Side-chain substitutions in a minibinder against destrin

The target, the actin-depolymerizing protein destrin: MASGVQVADEVCRIFYDMKVRKCSTPEEIKKRKKAVIFCLSADKKCIIVEEGKEILVGDVGVTITDPFKHFVGMLPEKDCRYALYDASFETKESRKEELMFFLWAPELAPLKSKMIYASSKDAIKKKFQGIKHECQANGPEDLNRACIAEKLGGSLIVAFEGCPV

The starting binder, 63 residues long: GREEEIRKRQEDVLKVTLNEIRVKARKAREAMRAGDFDYAIEKAEEVVEFIRETREFSKEFAQ

Here is the predicted structure of the unmutated complex.
């Protein structure tokens, strides 16, 4: 659509890889993304991958103890972002891993940034077919474990990222 | 269609702008209660500039 932002092919490829989980060896699984952050390009016309802002499955339990806390720490205080986080959680019946889509729109972000990210959200979501969970956060207080558990399934959720809720 | 997409994007922007106005008005009100009228005026001026920015941004949907 001429009036909307474009979504870079790499963003779509990363979503597909995270959703499909086609890794077949332990080495490939360790390189699978656990979390990734997206931002607008400098000219504001394209949603792109933010370099250096990721968590790999292989990092969890090795260099990163609390992957969700680490993910929240990667979000900038003064600007908006989109993100994907592969949430690991439990119900009484099973363990699950499901992708969550985030719109990070903190209070200190410039108004124009907040307007662009809010109005571009549907364009990126159209590329993320099959995603089940969406979270908009305006500060770290919106990204605590209780808030996330509520979004994932409310009272049915007994653990998030290996810790009881 | 296209008209529905434009309307939804306009609604998304309006939600953002109304929330920002609410936050700045709350800060101005708190500042007045604390006797900090300069800060309250600063917040009111930010609301005016915020409305101007929203008006300019909204023109992009008319094109």
């Amino acid at each position: 659509m001429a009036s909307g932002v474009q979504v870079a092919d790499e963003v779509c490829r990363i979503f597909y890889d995270m959703k499909v989980r086609k890794c077949s060896t332990p080495e490939e699984i360790k390189k699978r993304k656990k979390a990734v952050i997206f931002c607008l390009s400098a000219d504001k016309k394209c949603i792109i991958v933010e370099e250096g802002k990721e968590i790999l499955v292989g990092d969890v339990g090795v260099t990163i103890t609390d992957p969700f806390k680490h993910f929240v720490g990667m979000l900038p205080e003064k600007d908006c972002r989109y993100a994907l986080y592969d949430a690991s959680f439990e119900t009484k019946e099973s363990r699950k891993e499901e992708l969550m889509f985030f719109l990070w729109a903190p209070e200190l972000a410039p108004l124009k940034s907040k307007m662009i990210y809010a109005s571009s959200k549907d364009a990126i979501k159209k590329k993320f077919q099959g995603i089940k969970h969406e979270c908009q956060a305006n500060g770290p207080e919106d990204l605590n474990r209780a808030c996330i558990a509520e979004k994932l399934g409310g009272s049915l959720i007994v653990a998030f990222e290996g810790c009881p809720v | 269609g296209r008209e529905e997409e434009i309307r939804k994007r306009q609604e998304d922007v309006l939600k953002v702008t109304l929330n920002e106005i609410r936050v700045k008005a709350r800060k101005a009100r708190e500042a007045m209660r604390a006797g900090d009228f300069d800060y309250a005026i600063e917040k009111a001026e930010e609301v005016v500039e915020f409305i101007r920015e929203t008006r300019e941004f909204s023109k992009e949907f008319a094109q």

The site centers on a helical stretch of destrin, where nonpolar Leu111, Met115, Ile116 and Ala118 lie among Lys114, Ser119, Lys121, Asp122 and Lys126. Around it are Glu107, Gln136, Asn138 and the target's N-terminus. The binder's first helix lays Val13 on Met115 and forms salt bridges along the site, while its second helix covers Leu111, Met115 and Ile116. Residues numbered above 100 are the target's; the rest are the binder's unless stated otherwise.

All structures and binding effects here are computed rather than measured. Each variant is built on and compared with the baseline, the best design so far.

Under R2Y, K8N and D12W together, predicted affinity moves downward. In the baseline's first helix, Lys8 pairs with Asp122, Asp12 rests on Ala118, and Arg2 has no steady partner. Losing the salt bridge or crowding Ala118 with tryptophan could be costly, but the variant cannot be placed reliably on the target.

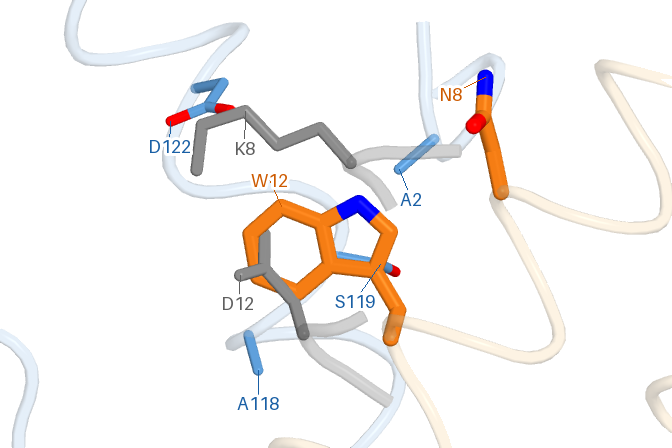
D12W and K8N near target Ala118, Ser119 and Asp122, with old side chains gray, new ones orange and target residues blue. Dashes in these pictures mark polar contacts in a single prediction; the description keeps to bonds found in a majority of the models.

F50V, set against the baseline, is predicted to bind better. This second-helix position touches Leu111 with either side chain, and Thr17 now meets Met115. The smaller valine may let the helices settle more closely on the nonpolar patch. F50V is carried forward.

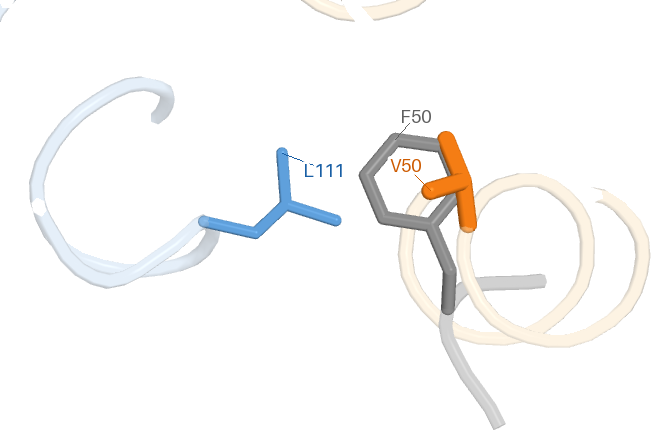
F50V beside target Leu111.

If R9Q, F57V and E60L were made, predicted binding would probably be compromised. In the baseline, Arg9 touches target Ser3 and Ser119, Phe57 covers Met115 and Ile116, and Glu60 meets target Met1. Removing the aromatic cover is a plausible cause, though no dependable structure emerges to separate the effects.

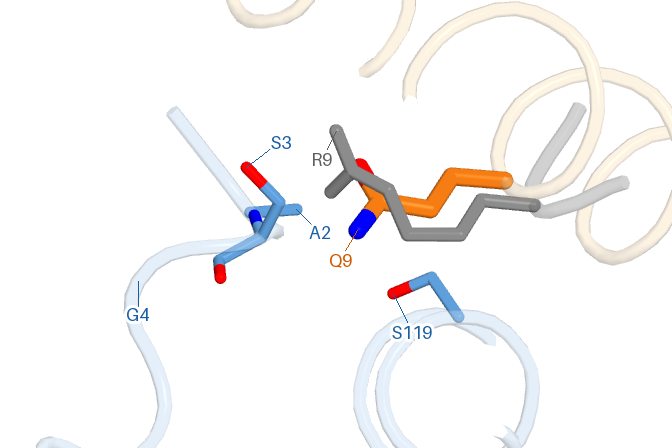
R9Q near target Ala2, Ser3, Gly4 and Ser119.

The computed effect of V13N, E53F and Q63V on binding is a large reduction. Before the change, Val13 sits on Met115 and Ser119, Glu53 leans on Leu111, and terminal Gln63 has no lasting contact. The new arrangement is uncertain, but a polar amide at position 13 would seem poorly suited to methionine.

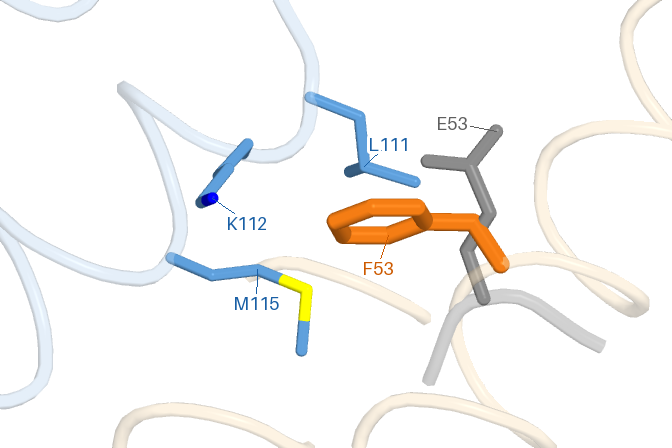
E53F near target Leu111, Lys112 and Met115.

K27R is expected to make the binder neither tighter nor looser. Both first-helix side chains form a salt bridge with Glu107 in a target loop, suggesting that either positive group serves. Lys27 stays.

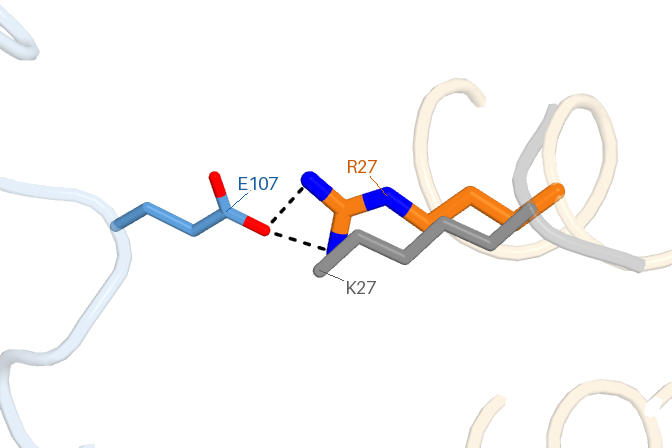
K27R beside target Glu107.

E5S roughly matches the baseline in predicted binding. Serine only grazes Lys126, where glutamate forms a salt bridge, and Glu60 leaves target Met1. These peripheral contacts appear to contribute little. Glu5 stays.

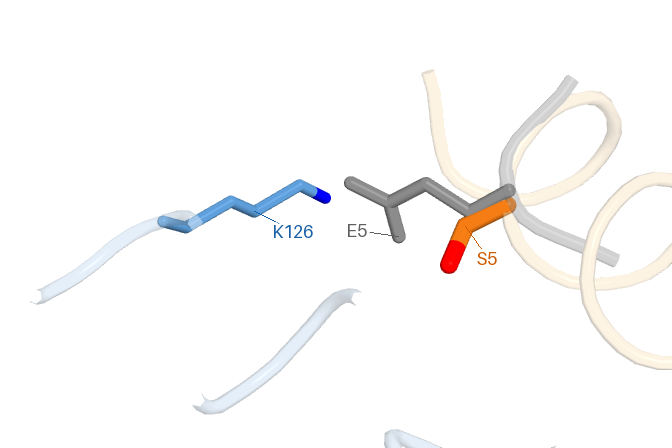
E5S beside target Lys126.

Under R9Q and E20T, modelled affinity moves upward. Gln9 keeps Ser119 but releases target Ser3. Thr20 trades glutamate's salt bridge to Lys114, and its packing there and on Leu111, for a hydrogen bond to Lys114. Along the same helix, Lys15 now reaches Gln136, Val16 reaches Ala118 and Asn19 reaches Asn138, so shorter side chains may allow closer seating. Both substitutions enter the baseline.

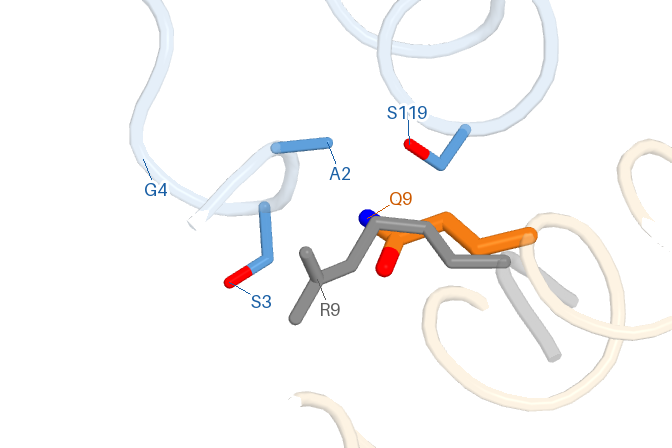
R9Q near target Ala2, Ser3, Gly4 and Ser119.

K15N with V16L is predicted to bind worse than the baseline. Asn15 loses hold of Gln136, while Leu16 keeps valine's partners, Lys114 and Ala118. Further along, Asn19 leaves Asn138, Thr20 loses its hydrogen bond and Val23 leaves Glu107. The longer leucine may prop the helix away, although either substitution could be responsible.

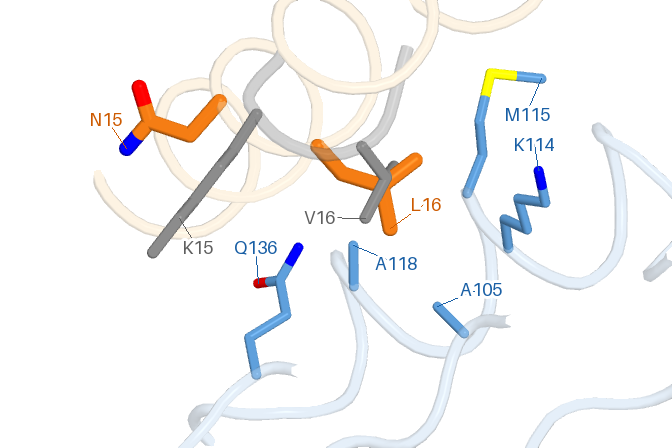
V16L and K15N near target Lys114, Ala118 and Gln136.

With V13N and K15N, binding would be expected to suffer severely. These replace the side chains that meet Met115, Ser119 and Gln136, and no trustworthy bound structure results. V13N has now appeared in two large losses, which suggests, without isolating it, that this central position needs a hydrophobic side chain.

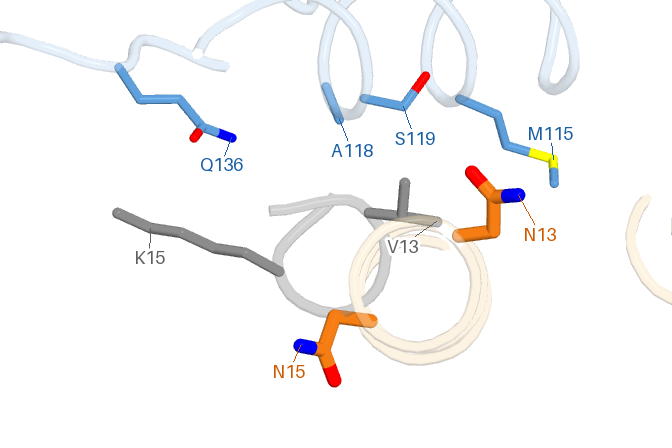
V13N and K15N near target Met115, Ser119 and Gln136.

The predicted effect of Q9R, K15D and V48P on binding is a reduction. Arg9 only brushes Ser119, Asp15 loses Gln136, and Thr17 leaves Met115, although Val16 and Thr54 gain that methionine and Arg26 pairs with Glu107. Position 48 has no steady target contact either way, but proline may distort the second helix. The charge reversal at 15 could also contribute.

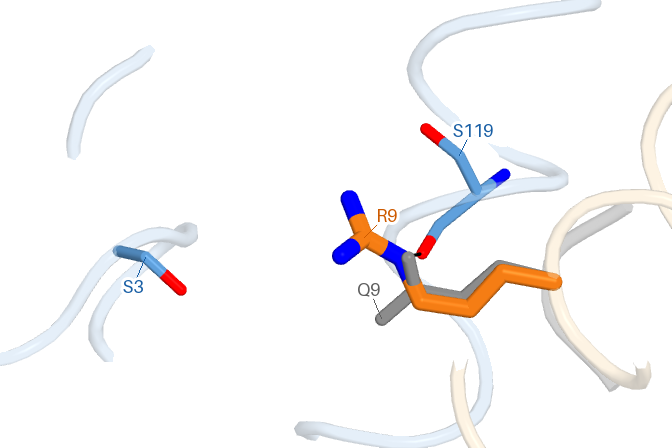
Q9R near target Ser3 and Ser119.

E5D, K15N and T17K are expected to make a far looser binder. The baseline residues meet Lys126, Gln136 and Met115, respectively; the variant's placement is unresolved. Since position 5 tolerates serine, the likelier causes are a lysine charge forced against Met115 and the loss of Lys15.

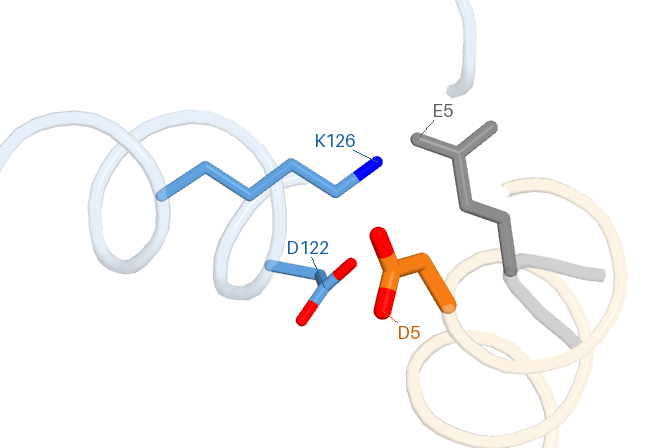
E5D near target Asp122 and Lys126, with the variant laid onto the baseline's pose.

The pair D12S and N19D underperforms the baseline in predicted binding. Ser12 stays on Ala118 and hydrogen-bonds to its backbone, but gives up aspartate's salt bridge with Lys121. Asp19 exchanges contact with Asn138 for a hydrogen bond to Gln136. The new bonds apparently do not repay what is lost.

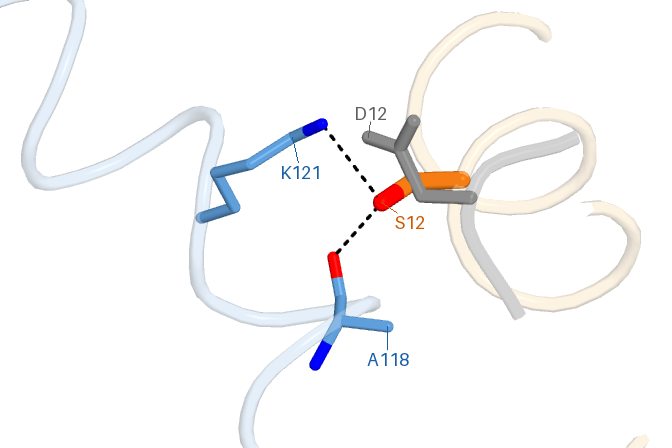
D12S near target Ala118 and Lys121.

Under Q9R alone, computed affinity hardly moves. Either side chain lies against Ser119, and Gln9 stays. This indifference suggests that E20T supplies most of the earlier gain it shares with R9Q.

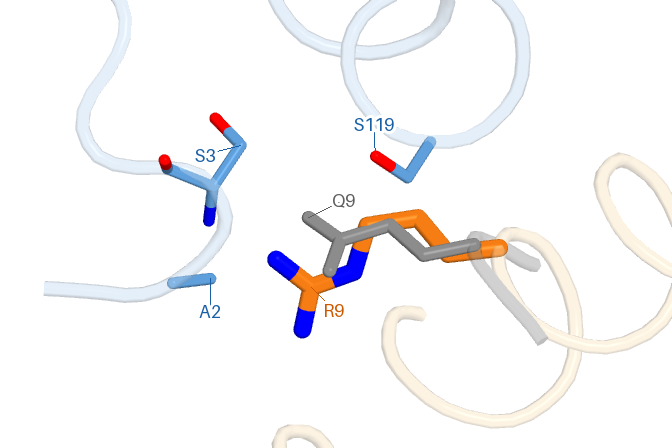
Q9R near target Ala2, Ser3 and Ser119.

D12V, compared with the baseline, is predicted to bind far worse. Valine still touches Ala118 but cannot pair with Lys121. Val13 loses Ser119, Lys15 loses Gln136 and Val16 loses Ala118, while Thr17 gains Leu111. The aspartate's salt bridge may therefore help hold the first helix in register.

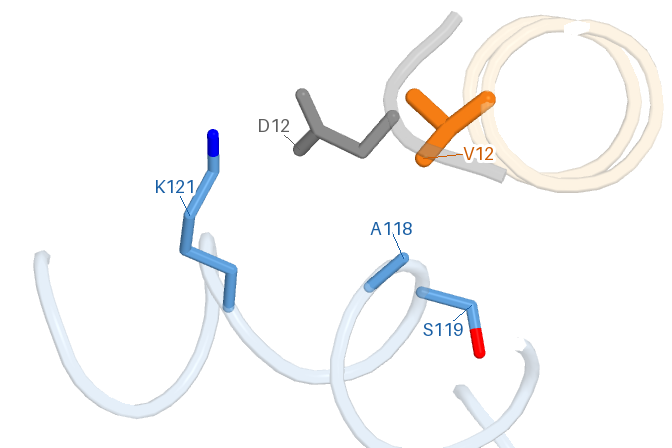
D12V near target Ala118, Ser119 and Lys121.

If V13Y were made, modelled binding would probably be weakened. Tyrosine retains Met115 and Ser119, but Asp12 parts from Lys121 and lies near the like-charged Asp122. Lys15 and Val16 also lose Gln136 and Ala118, respectively. The ring seems too bulky to fit without displacing its neighbors.

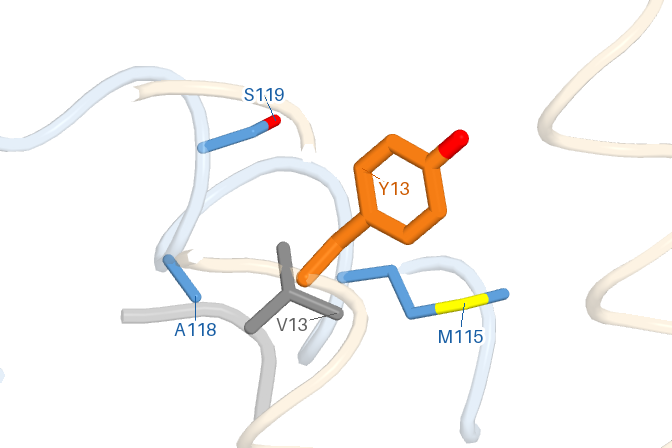
V13Y near target Met115, Ala118 and Ser119.

The computed effect of K8R, Q9R and T17V on binding is an improvement. Arg8 forms a salt bridge with Asp122, which Lys8 scarcely reaches in this baseline, and Arg9 touches target Ser3 as well as Ser119. Val17 stays on Met115, replacing threonine's hydroxyl with a methyl that should suit methionine better, and Val13 gains Ala118. Since Q9R alone is neutral, positions 8 and 17 are the likelier contributors. All three are carried forward.

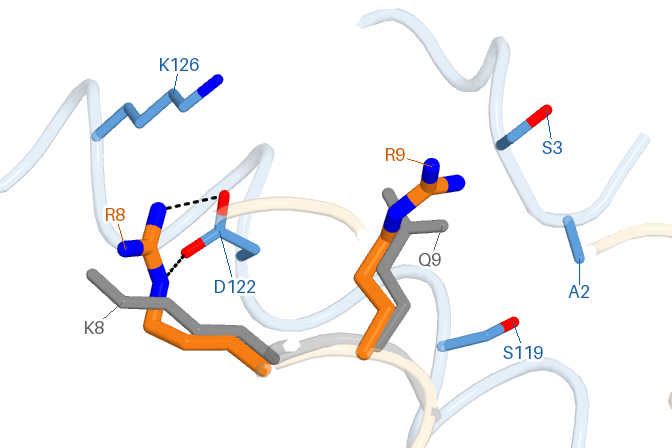
Q9R and K8R near target Ser3, Ser119 and Asp122.

F61I is expected to make a tighter binder. Near the end of the second helix, isoleucine settles against Ser119, which phenylalanine only skims, while Lys15 loses Gln136. The branched side chain may fit this edge better than a flat ring. F61I is kept.

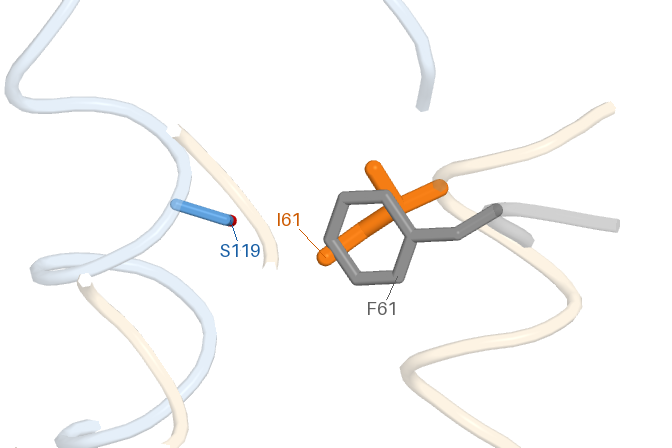
F61I beside target Ser119.

This last variant is the best overall: GREEEIRRRQEDVLKVVLNTIRVKARKAREAMRAGDFDYAIEKAEEVVEVIRETREFSKEIAQ

It differs from the start by K8R, T17V, E20T, F50V and F61I. It is predicted to bind far better, and its interface is modelled with confidence.

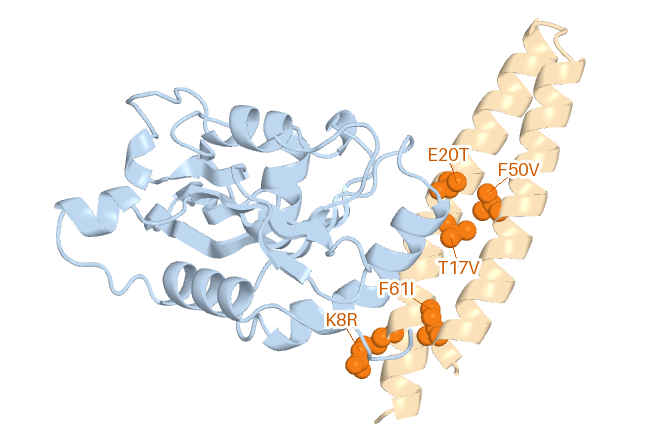
The final complex, with destrin pale blue, the binder pale orange and side chains that differ from the start as orange spheres.

Against destrin, the predictions favor a compact nonpolar center: valines at 13, 16 and 17 over Lys114, Met115 and Ala118, with Val50 on Leu111, Ile61 on Ser119, and the ring of Phe57 across Met115 and Ile116. Around it they favor matched polar partners, chiefly Asp12 for Lys121, along with Thr20 for Lys114 and Arg8 for Asp122. Positions 5, 9 and 27 tolerate the alternatives tried singly.

The predictions disfavor removing the carboxylate at 12 or placing a bulky ring at 13. Less certainly, because these substitutions come in groups, they argue against an amide at 13, a charge at 17, a longer side chain at 16, a smaller one at 57, replacing Lys15, and proline within the second helix.